# Side-chain changes in a minibinder against Blumeria CSEP0128

The site on CSEP0128, a putative effector protein from Blumeria, poses a problem of mixed chemistry. Aromatic rings, prolines and acidic side chains lie close together, mostly on loops. A binder has to cover the nonpolar surface without stripping water from polar groups that then have no partner.

The target sequence is: MKLFTASGVATLFSILAPVTAISVPNIGRGITVPNPDRNFSFLCENGRSYAKDYLIGKVQEGRTIMRHPNAHIDYPVQLNYLNYHIVGPLWYYPVNLPAPADFVVFNTNSQIAGVATYVDLPYGEIPFRACSLN

The starting minibinder, 87 residues long, is: MEKVNVIYIFESDGGFKLSIIHNGKRIPEEDAKKFFEELSPSAKKELKEELRKFVNSAFSEEVRKKRIEAFAKYFGVSVEELEKFLQ

The predicted pose of the binder on its target:
Amino acid sequence: MKLFTASGVATLFSILAPVTAISVPNIGRGITVPNPDRNFSFLCENGRSYAKDYLIGKVQEGRTIMRHPNAHIDYPVQLNYLNYHIVGPLWYYPVNLPAPADFVVFNTNSQIAGVATYVDLPYGEIPFRACSLN
Amino acid sequence: MEKVNVIYIFESDGGFKLSIIHNGKRIPEEDAKKFFEELSPSAKKELKEELRKFVNSAFSEEVRKKRIEAFAKYFGVSVEELEKFLQ
């Protein structure tokens, strides 16, 4: 078993004892993630909305590529900018392209963290924003 | 301490967009080569770590090479120089 790929997934489960569930540290700065046992949706700019079941389907598309890589599809991509209250690493996979591009964000256990929008703005603004959890 | 973040967007036509965020500000694309050449030791470490995440998370060797080529093009350096930087 390759050390750092396996250590990230299998070993972390035993370290994250379920009693405290290692709640995301409440020190402040994380985007709230949905409870996977509840219904939810995400609302992005201009009224674009994504329901839980649709997002689950898109995560499974991304997971299929992770298992069976496709050189013509350069997704999922590791998310290194937005900070979500969930165990990482995080990945993003398109749910609406081309512009404005919306992406489902998920972790290695296929838990959905959210939806984020890339907006290619002309003047140095930060072009990546989290959508609102409903 | 300096922060460097990278956003990488692959486009359906085979193109890409890369955004470098240094201390909360997006670097203009025309300044990318200068930014790379003038990295402080702290920014160099952060950029190296950020770019490694994209390279090491590629799910195929062809995607890995594509990402390395995109980064080299963005910073105006050769693929060999970028690979050495990422070592």
């Amino acid at each position: 078993m390759k050390l750092f790929t396996a250590s990230g997934v299998a070993t972390l489960f035993s370290i994250l004892a379920p009693v405290t569930a290692i709640s995301v540290p409440n020190i402040g700065r994380g985007i709230t993630v949905p409870n996977p046992d509840r219904n939810f949706s995400f609302l992005c700019e201009n009224g674009r909305s994504y329901a839980k079941d649709y997002l689950i389907g898109k995560v499974q598309e991304g997971r299929t590529i992770m298992r069976h890589p496709n050189a013509h599809i350069d997704y999922p991509v590791q998310l290194n900018y937005l900070n979500y209250h969930i165990v990482g690493p995080l990945w993003y996979y398109p749910v609406n392209l081309p512009a404005p591009a919306d992406f489902v964000v998920f972790n290695t256990n296929s838990q959905i963290a959210g939806v984020a929008t890339y907006v290619d703005l002309p003047y140095g603004e930060i072009p990546f924003r989290a959508c609102s959890l409903n | 301490m300096e922060k460097v973040n990278v956003i990488y967007i692959f486009e359906s036509d085979g193109g890409f967009k890369l955004s470098i965020i240094h201390n909360g500000k997006r670097i203009p694309e025309e300044d990318a080569k200068k930014f790379f050449e003038e990295l402080s030791p702290s920014a160099k470490k952060e950029l190296k770590e950020e770019l490694r995440k994209f390279v090491n998370s590629a799910f195929s060797e062809e995607v890995r090479k594509k990402r390395i080529e995109a980064f080299a093009k963005y910073f105006g350096v050769s693929v060999e120089e970028l690979e050495k930087f990422l070592q």

All structures and effects described here come from computation, not from experiment. Each step makes its changes on the running best and is compared with it. Changes are always in the binder, and target residues are marked as such.

## Step 1: Y8L

Y8, in the binder's first strand, hydrogen-bonds to target D74, lies against target D74 and V77, and makes a backbone hydrogen bond to target Y92. The modelled interface after Y8L is plausibly more stable, and the change is carried forward.

Leucine keeps only the backbone bond. Binder K66 now forms a salt bridge with target D74, while binder R67 trades its own bridge for a bond to that residue's backbone. Binder S57 gains a hydrogen bond to target Q78. The benefit may come from this rearrangement more than from leucine itself.

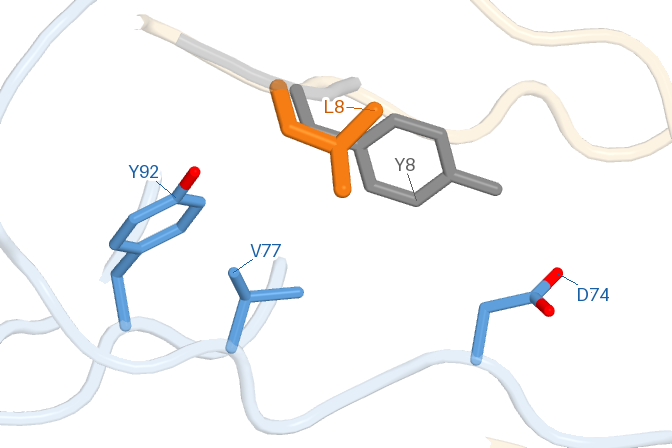
Y8L, with the old side chain in gray, the new one in orange, and target D74, V77 and Y92 in blue. In every panel, a dashed line is a polar contact in that particular model; the text follows the consensus of the predictions, so the two can differ.

## Step 2: F10P

F10, further along the first strand, rests against target D74, Y75 and V77, with a backbone hydrogen bond to target Y75. Predicted binding after F10P is tentatively improved, and proline joins the running best.

Proline preserves those contacts, and binder F16 now reaches target D74. The large aromatic ring seems unnecessary here, and proline's restricted backbone may hold the segment in a shape that suits the target loop.

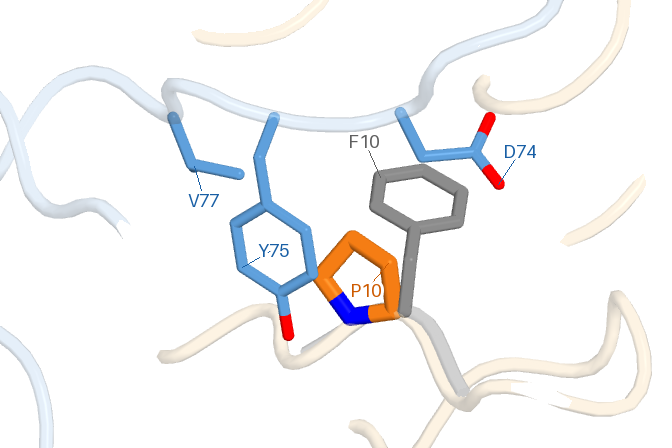
F10P beside target D74, Y75 and V77.

## Step 3: S60W

S60, in the loop between the second and third helices, only grazes target P69, N70 and A71. Given S60W, expected binding drops sharply, and the running best keeps serine.

Tryptophan lies against the target's R67, P69 and A71, while binder F54 loses contact with target N80. The bulky ring may gain its local contacts at a cost to the fit of the preceding helix.

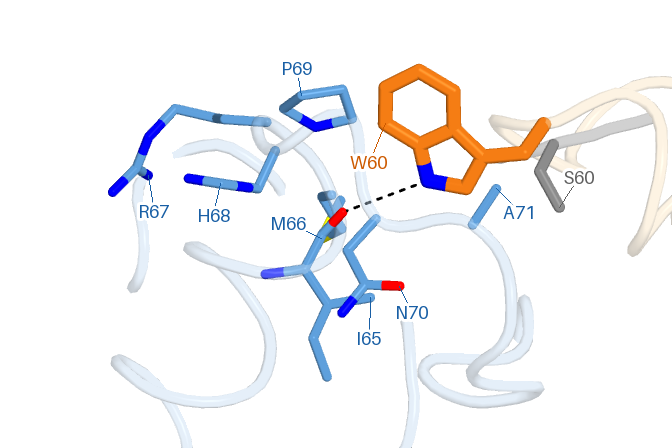
S60W with target residues I65 through A71.

## Step 4: V6M

V6, in the first strand, has only glancing contact with target N80. The computed interface after V6M is plausibly much less stable, so valine stays.

Methionine merely brushes target Y81. Some contacts appear elsewhere, including binder P10 with target F103, but binder I7 loses target Y118 and binder I9 loses target Y92 and F103. Replacing a β-branched residue, well suited to a strand, may disturb how the nearby isoleucines meet these rings.

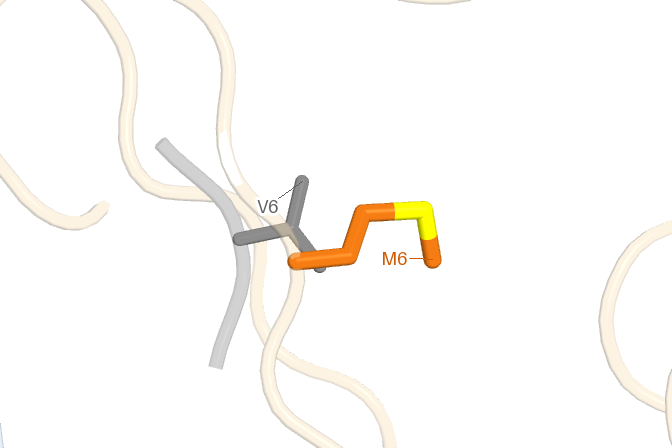
V6M, with no target residue close enough to be drawn.

## Step 5: I21W, R26K and F54M

I21, in the second strand, contacts target Y81 and I126. Loop residue R26 forms a salt bridge with target D120, bonds to the backbone of target L121, and touches target G124 and P127. F54, in the second helix, meets target V77 and N80. Predicted binding after I21W, R26K and F54M is, tentatively, much reduced, and none is kept.

Tryptophan moves to target L121 and P127, lysine keeps only the salt bridge, and methionine keeps only target V77. Binder K17 also loses its bridge to target D120. With losses so widely spread, no single change can be blamed.

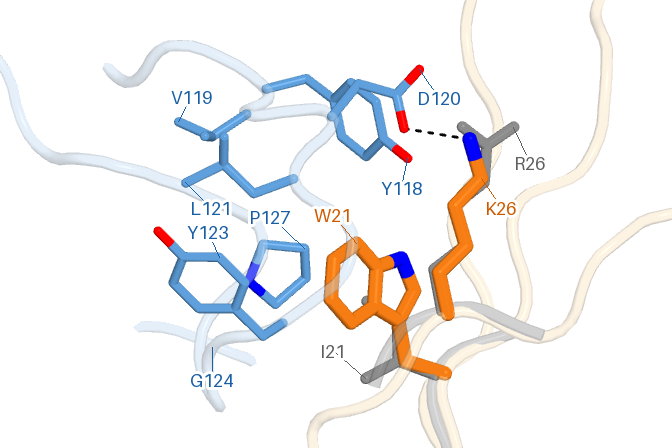
R26K and I21W near target D120, L121, G124 and P127, with the old binder laid onto the new pose.

## Step 6: S12Y

S12, in the loop after the first strand, is just within reach of target P98. Given S12Y, modelled binding drops, and the change is discarded.

Tyrosine settles against target L97 and P98, and nothing is lost elsewhere. The contacts do not explain the decline.

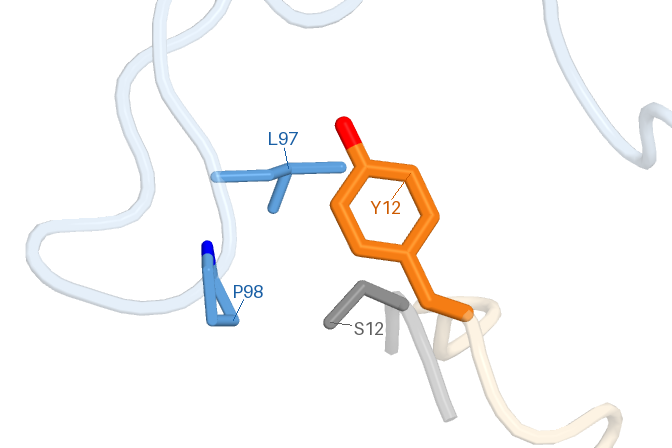
S12Y beside target L97 and P98.

## Step 7: I9E

I9, in the first strand, sits among the rings of target Y92, F103 and Y118. The interface after I9E is predicted to be far less stable, and isoleucine stays.

The variant cannot be placed reliably on the target, so its contacts are unknown. A likely cause is the cost of burying a carboxylate among aromatic side chains that offer no compensating positive charge.

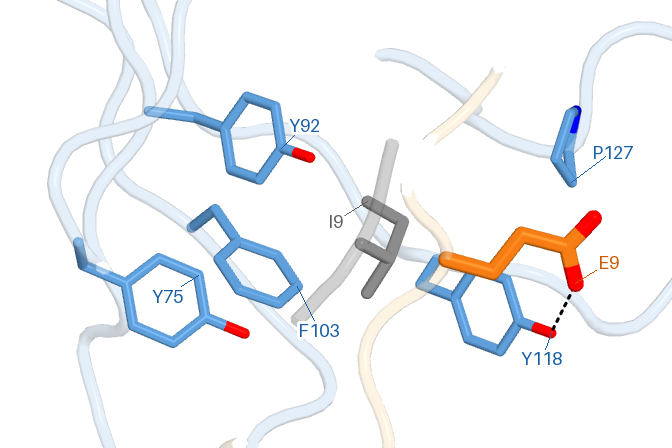
I9E with target Y75, Y92, F103, Y118 and P127.

## Step 8: V6A, S57L and V63F

V6 skims target N80. S57, in the second helix, hydrogen-bonds to target Q78 and lies against it and target W91. V63, in the third helix, touches target D74. Computed binding after V6A, S57L and V63F is, tentatively, greatly reduced, and the running best stands.

Alanine makes no lasting contact, leucine touches target Q78 but loses the hydrogen bond and target W91, and phenylalanine adds target I73. Binder K53 and F54 both leave target N80. Losing the small polar serine may matter, but its effect is not isolated.

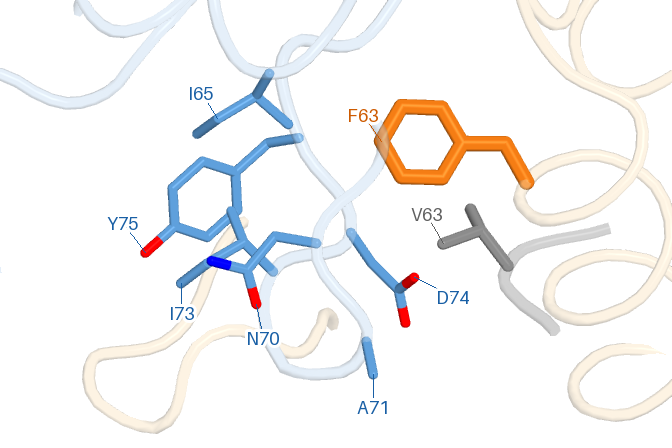
V63F near target A71, I73, D74 and Y75.

## Step 9: K53E, E62Q and R67Y

K53, in the second helix, rests on target N80. In the third helix, E62 has no consistent partner and binder R67 bonds to the backbone of target D74. Given K53E, E62Q and R67Y, predicted binding drops steeply, and all are set aside.

Glutamate shifts to target Q78, glutamine meets target A71, and tyrosine only brushes target P76 and V77, without arginine's hydrogen bond. The first strand also loses contacts with target Y75, F103 and Y118. The combination makes the binder more negative, which may be unwelcome near target D74.

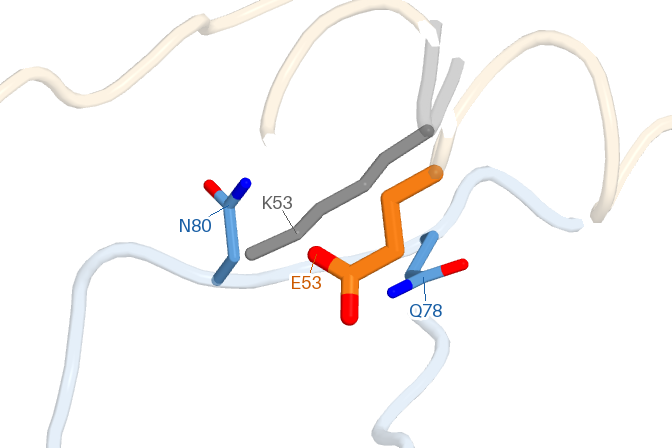
K53E beside target Q78 and N80.

## Step 10: F59P

F59, in the loop after the second helix, nestles against target M66, P76 and W91. The modelled interface after F59P is plausibly far less stable, so phenylalanine remains.

No dependable arrangement of the complex emerges. Proline probably leaves this nonpolar patch unfilled, and it may also force the loop into a different shape.

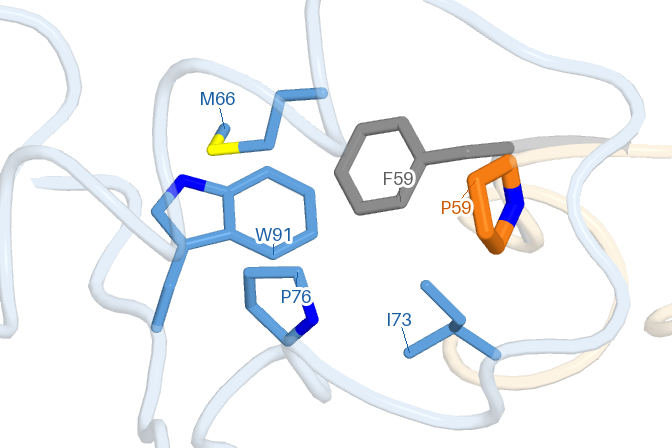
F59P laid onto the earlier design's pose, with target M66, I73, P76 and W91.

## Step 11: F59W

The same phenylalanine, against target M66, P76 and W91, now becomes tryptophan. Expected binding after F59W is, tentatively, much reduced, and the change is not kept.

Tryptophan retains those partners, adds target I65, and forms hydrogen bonds with the backbone of target N70 and P76. These contacts do not account for the loss. Together with F59P, the result suggests that the site prefers the particular size and shape of phenylalanine.

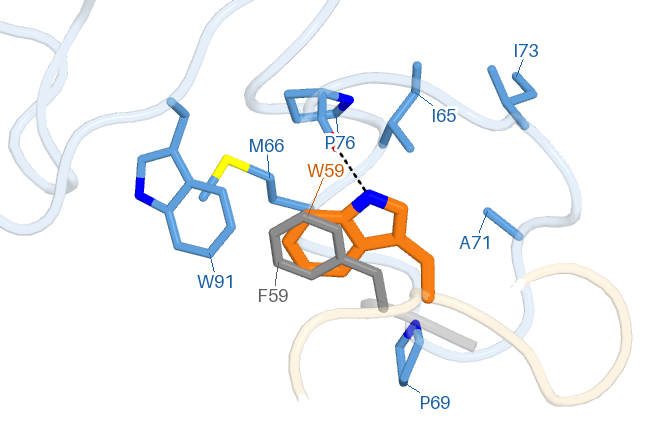
F59W among target I65, M66, P76 and W91.

## Step 12: I7V

I7, in the first strand, contacts target Y81, Y118, P127 and F128. Given I7V, computed binding drops, and isoleucine is retained.

Valine reaches the same residues, but the binder shifts on the target. Binder I21 exchanges target I126 for P127, and binder F54 loses target N80. With a side chain one carbon shorter, the binder may have to move to fill the same space, compromising its fit elsewhere.

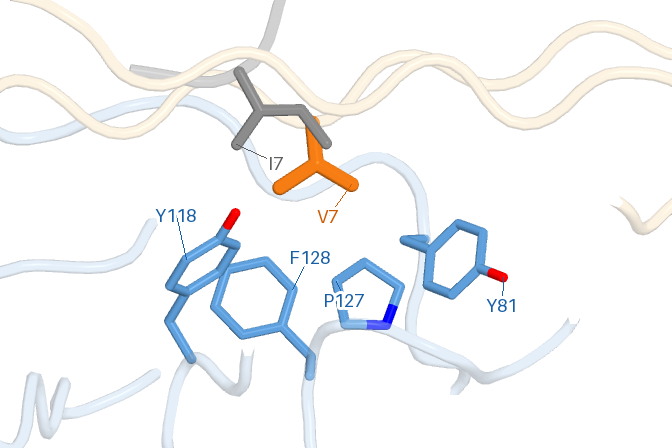
I7V among target Y81, Y118, P127 and F128.

## Step 13: L8Y, R26V and K66R

L8 makes a backbone bond to target Y92. R26 pairs with target D120 and contacts target L121, G124 and P127. K66, in the third helix, forms a salt bridge with target D74. The predicted interface after L8Y, R26V and K66R is plausibly more stable, and this variant becomes the running best.

Tyrosine keeps the backbone bond without regaining its earlier side-chain contacts. Valine gives up the polar links and lies against target G124 and I126. The new arginine holds the bridge to target D74 and adds a bond to the backbone of target A71, as its broad guanidinium group allows. Either new interaction could help, but neither is isolated. The reversal of step 1 shows that a favorable prediction does not require leucine at position 8.

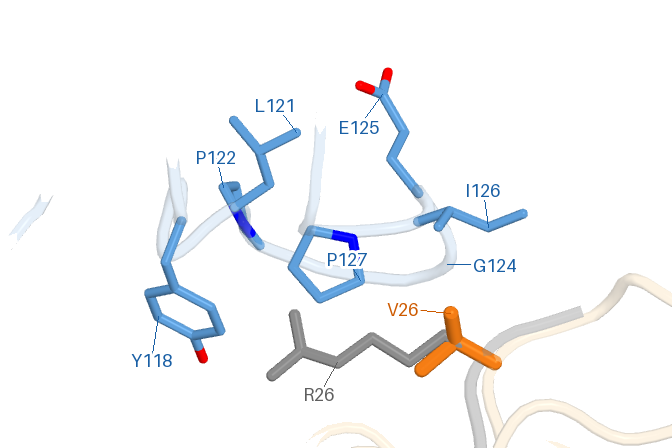
R26V near target L121, G124, I126 and P127.

## Step 14: P10A, G24A and R66E

P10 lies against target D74, Y75 and V77, loop residue G24 grazes target I126, and R66 bonds to target A71 and D74. Modelled binding after P10A, G24A and R66E is, tentatively, far weaker, and none is carried forward.

The binder's position on the target becomes too uncertain to assign contacts. Repulsion between the new glutamate and target D74 is a reasonable suspect, though the loss of proline's rigidity could contribute, and the changes are not separated.

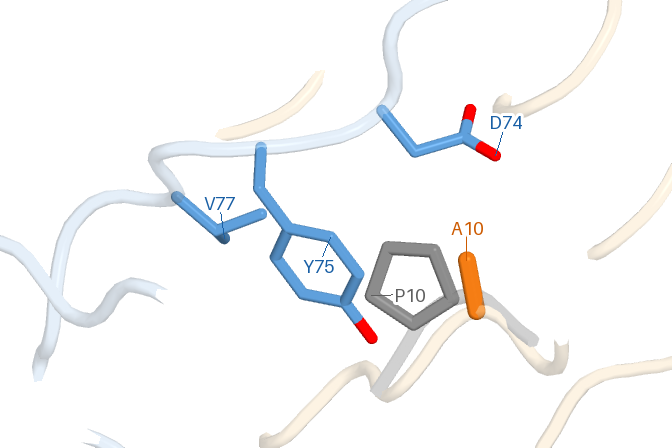
P10A with target D74, Y75 and V77.

## Step 15: V63M

V63 touches target D74 from the third helix. Given V63M, expected binding stays about level, and the running best keeps valine.

Methionine makes the same contact. Binder Y8 regains its hydrogen bond to target D74 and its contact with target V77, while binder R66 loses its salt bridge. These gains and losses may roughly cancel.

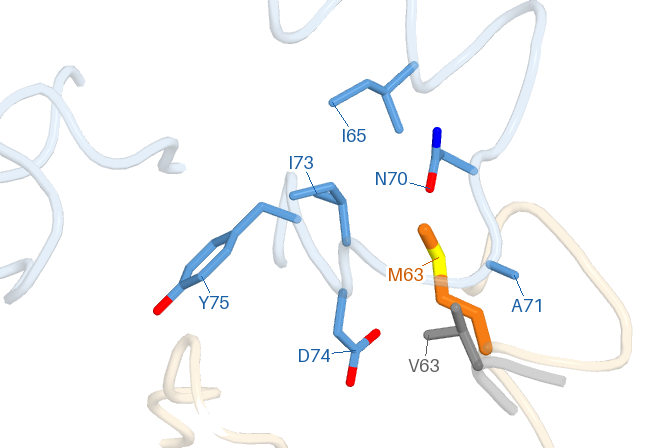
V63M near target A71, I73, D74 and Y75.

## Step 16: G24S

G24, in the loop after the second strand, has marginal contact with target I126. The computed interface after G24S is plausibly as stable as before, and glycine stays.

Serine engages target I126 just as lightly, and nothing changes elsewhere. Its hydroxyl probably remains in water.

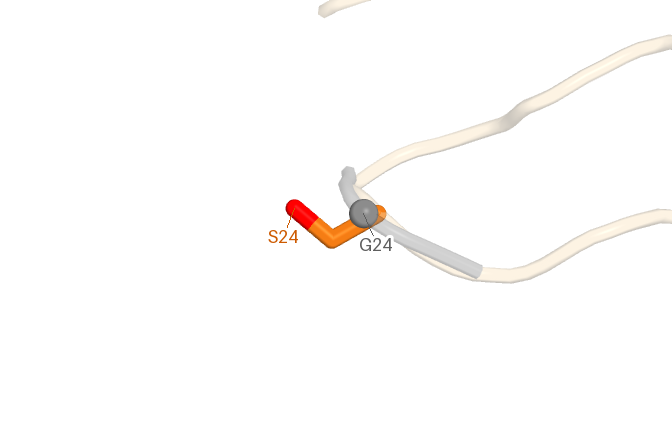
G24S, with no target residue near enough to be shown.

## Step 17: K53L

K53 leans on target N80 from the second helix. Predicted binding after K53L is tentatively unchanged, and the running best keeps lysine.

Leucine touches target Q78 as well as N80. Binder E50 gains a hydrogen bond to target N80, while binder S57 loses its bond to target Q78. The trade appears even, suggesting that lysine serves here mainly through its hydrocarbon stem.

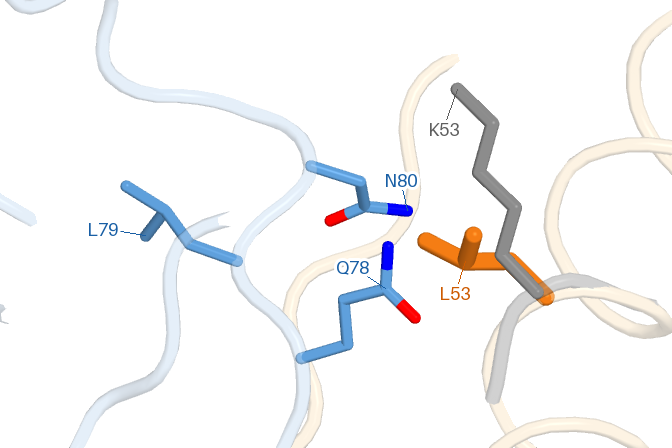
K53L beside target Q78, L79 and N80.

## Step 18: G24F

G24, at the fringe of target I126, now becomes phenylalanine. Given G24F, modelled binding stays about level, and the change is not adopted.

Even this large ring scarcely reaches target I126. As with serine, the side chain probably points away from the interface.

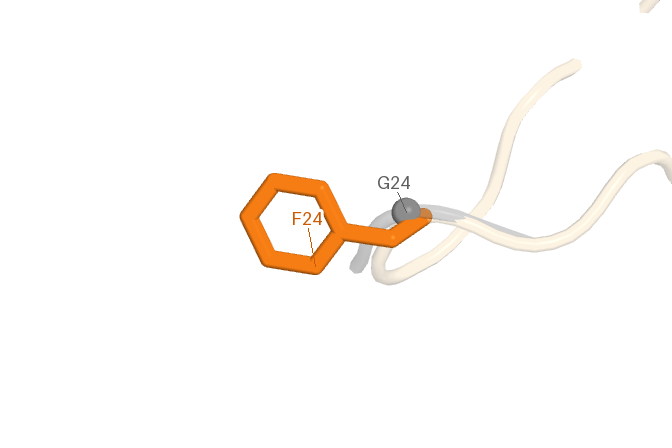
G24F, with no target residue within drawing range.

## The best design and what the target favors

The best design overall is the variant from step 13, which is predicted to bind far better than the start. It differs from the start by F10P, R26V and K66R, since position 8 has returned to tyrosine.

Its sequence is: MEKVNVIYIPESDGGFKLSIIHNGKVIPEEDAKKFFEELSPSAKKELKEELRKFVNSAFSEEVRKRRIEAFAKYFGVSVEELEKFLQ

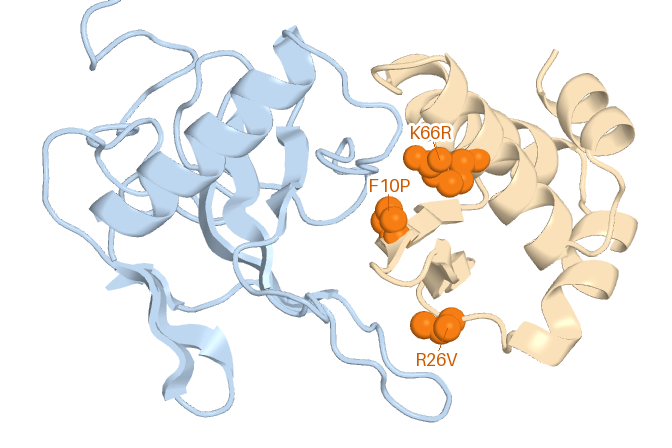
The whole final complex, with the target in pale blue, the binder in pale orange, and side chains that differ from the start as orange spheres.

The predictions favor a first strand that brings branched, nonpolar side chains to the target's aromatic rings. Binder I7 meets target Y81, Y118, P127 and F128, and binder I9 meets target Y92, F103, Y118 and F128. Backbone hydrogen bonds from positions 8 and 10 secure the strand, with tyrosine or leucine acceptable at 8 and proline preferred to phenylalanine at 10. Binder F59 provides another anchor at target M66, P69, P76 and W91, where phenylalanine fares far better than proline or tryptophan.

Around these anchors, the favored designs offer target D74 and the nearby backbone positively charged hydrogen-bond donors from binder positions 66 and 67. They keep a small polar S57 by target Q78, and nonpolar I21 and F54 by target Y81 and V77 respectively. Binder position 26 can be valine, without a salt bridge. Position 24 accepts small or large residues, 53 accepts leucine, and 63 accepts methionine.

The predictions argue against a negative charge at binder position 9, a shorter side chain at 7, methionine at 6, and large aromatics in place of the loop serines at 12 and 60, even though those rings add contacts. Glutamate at 53 or 66 is also suspect, although each appears only alongside other changes.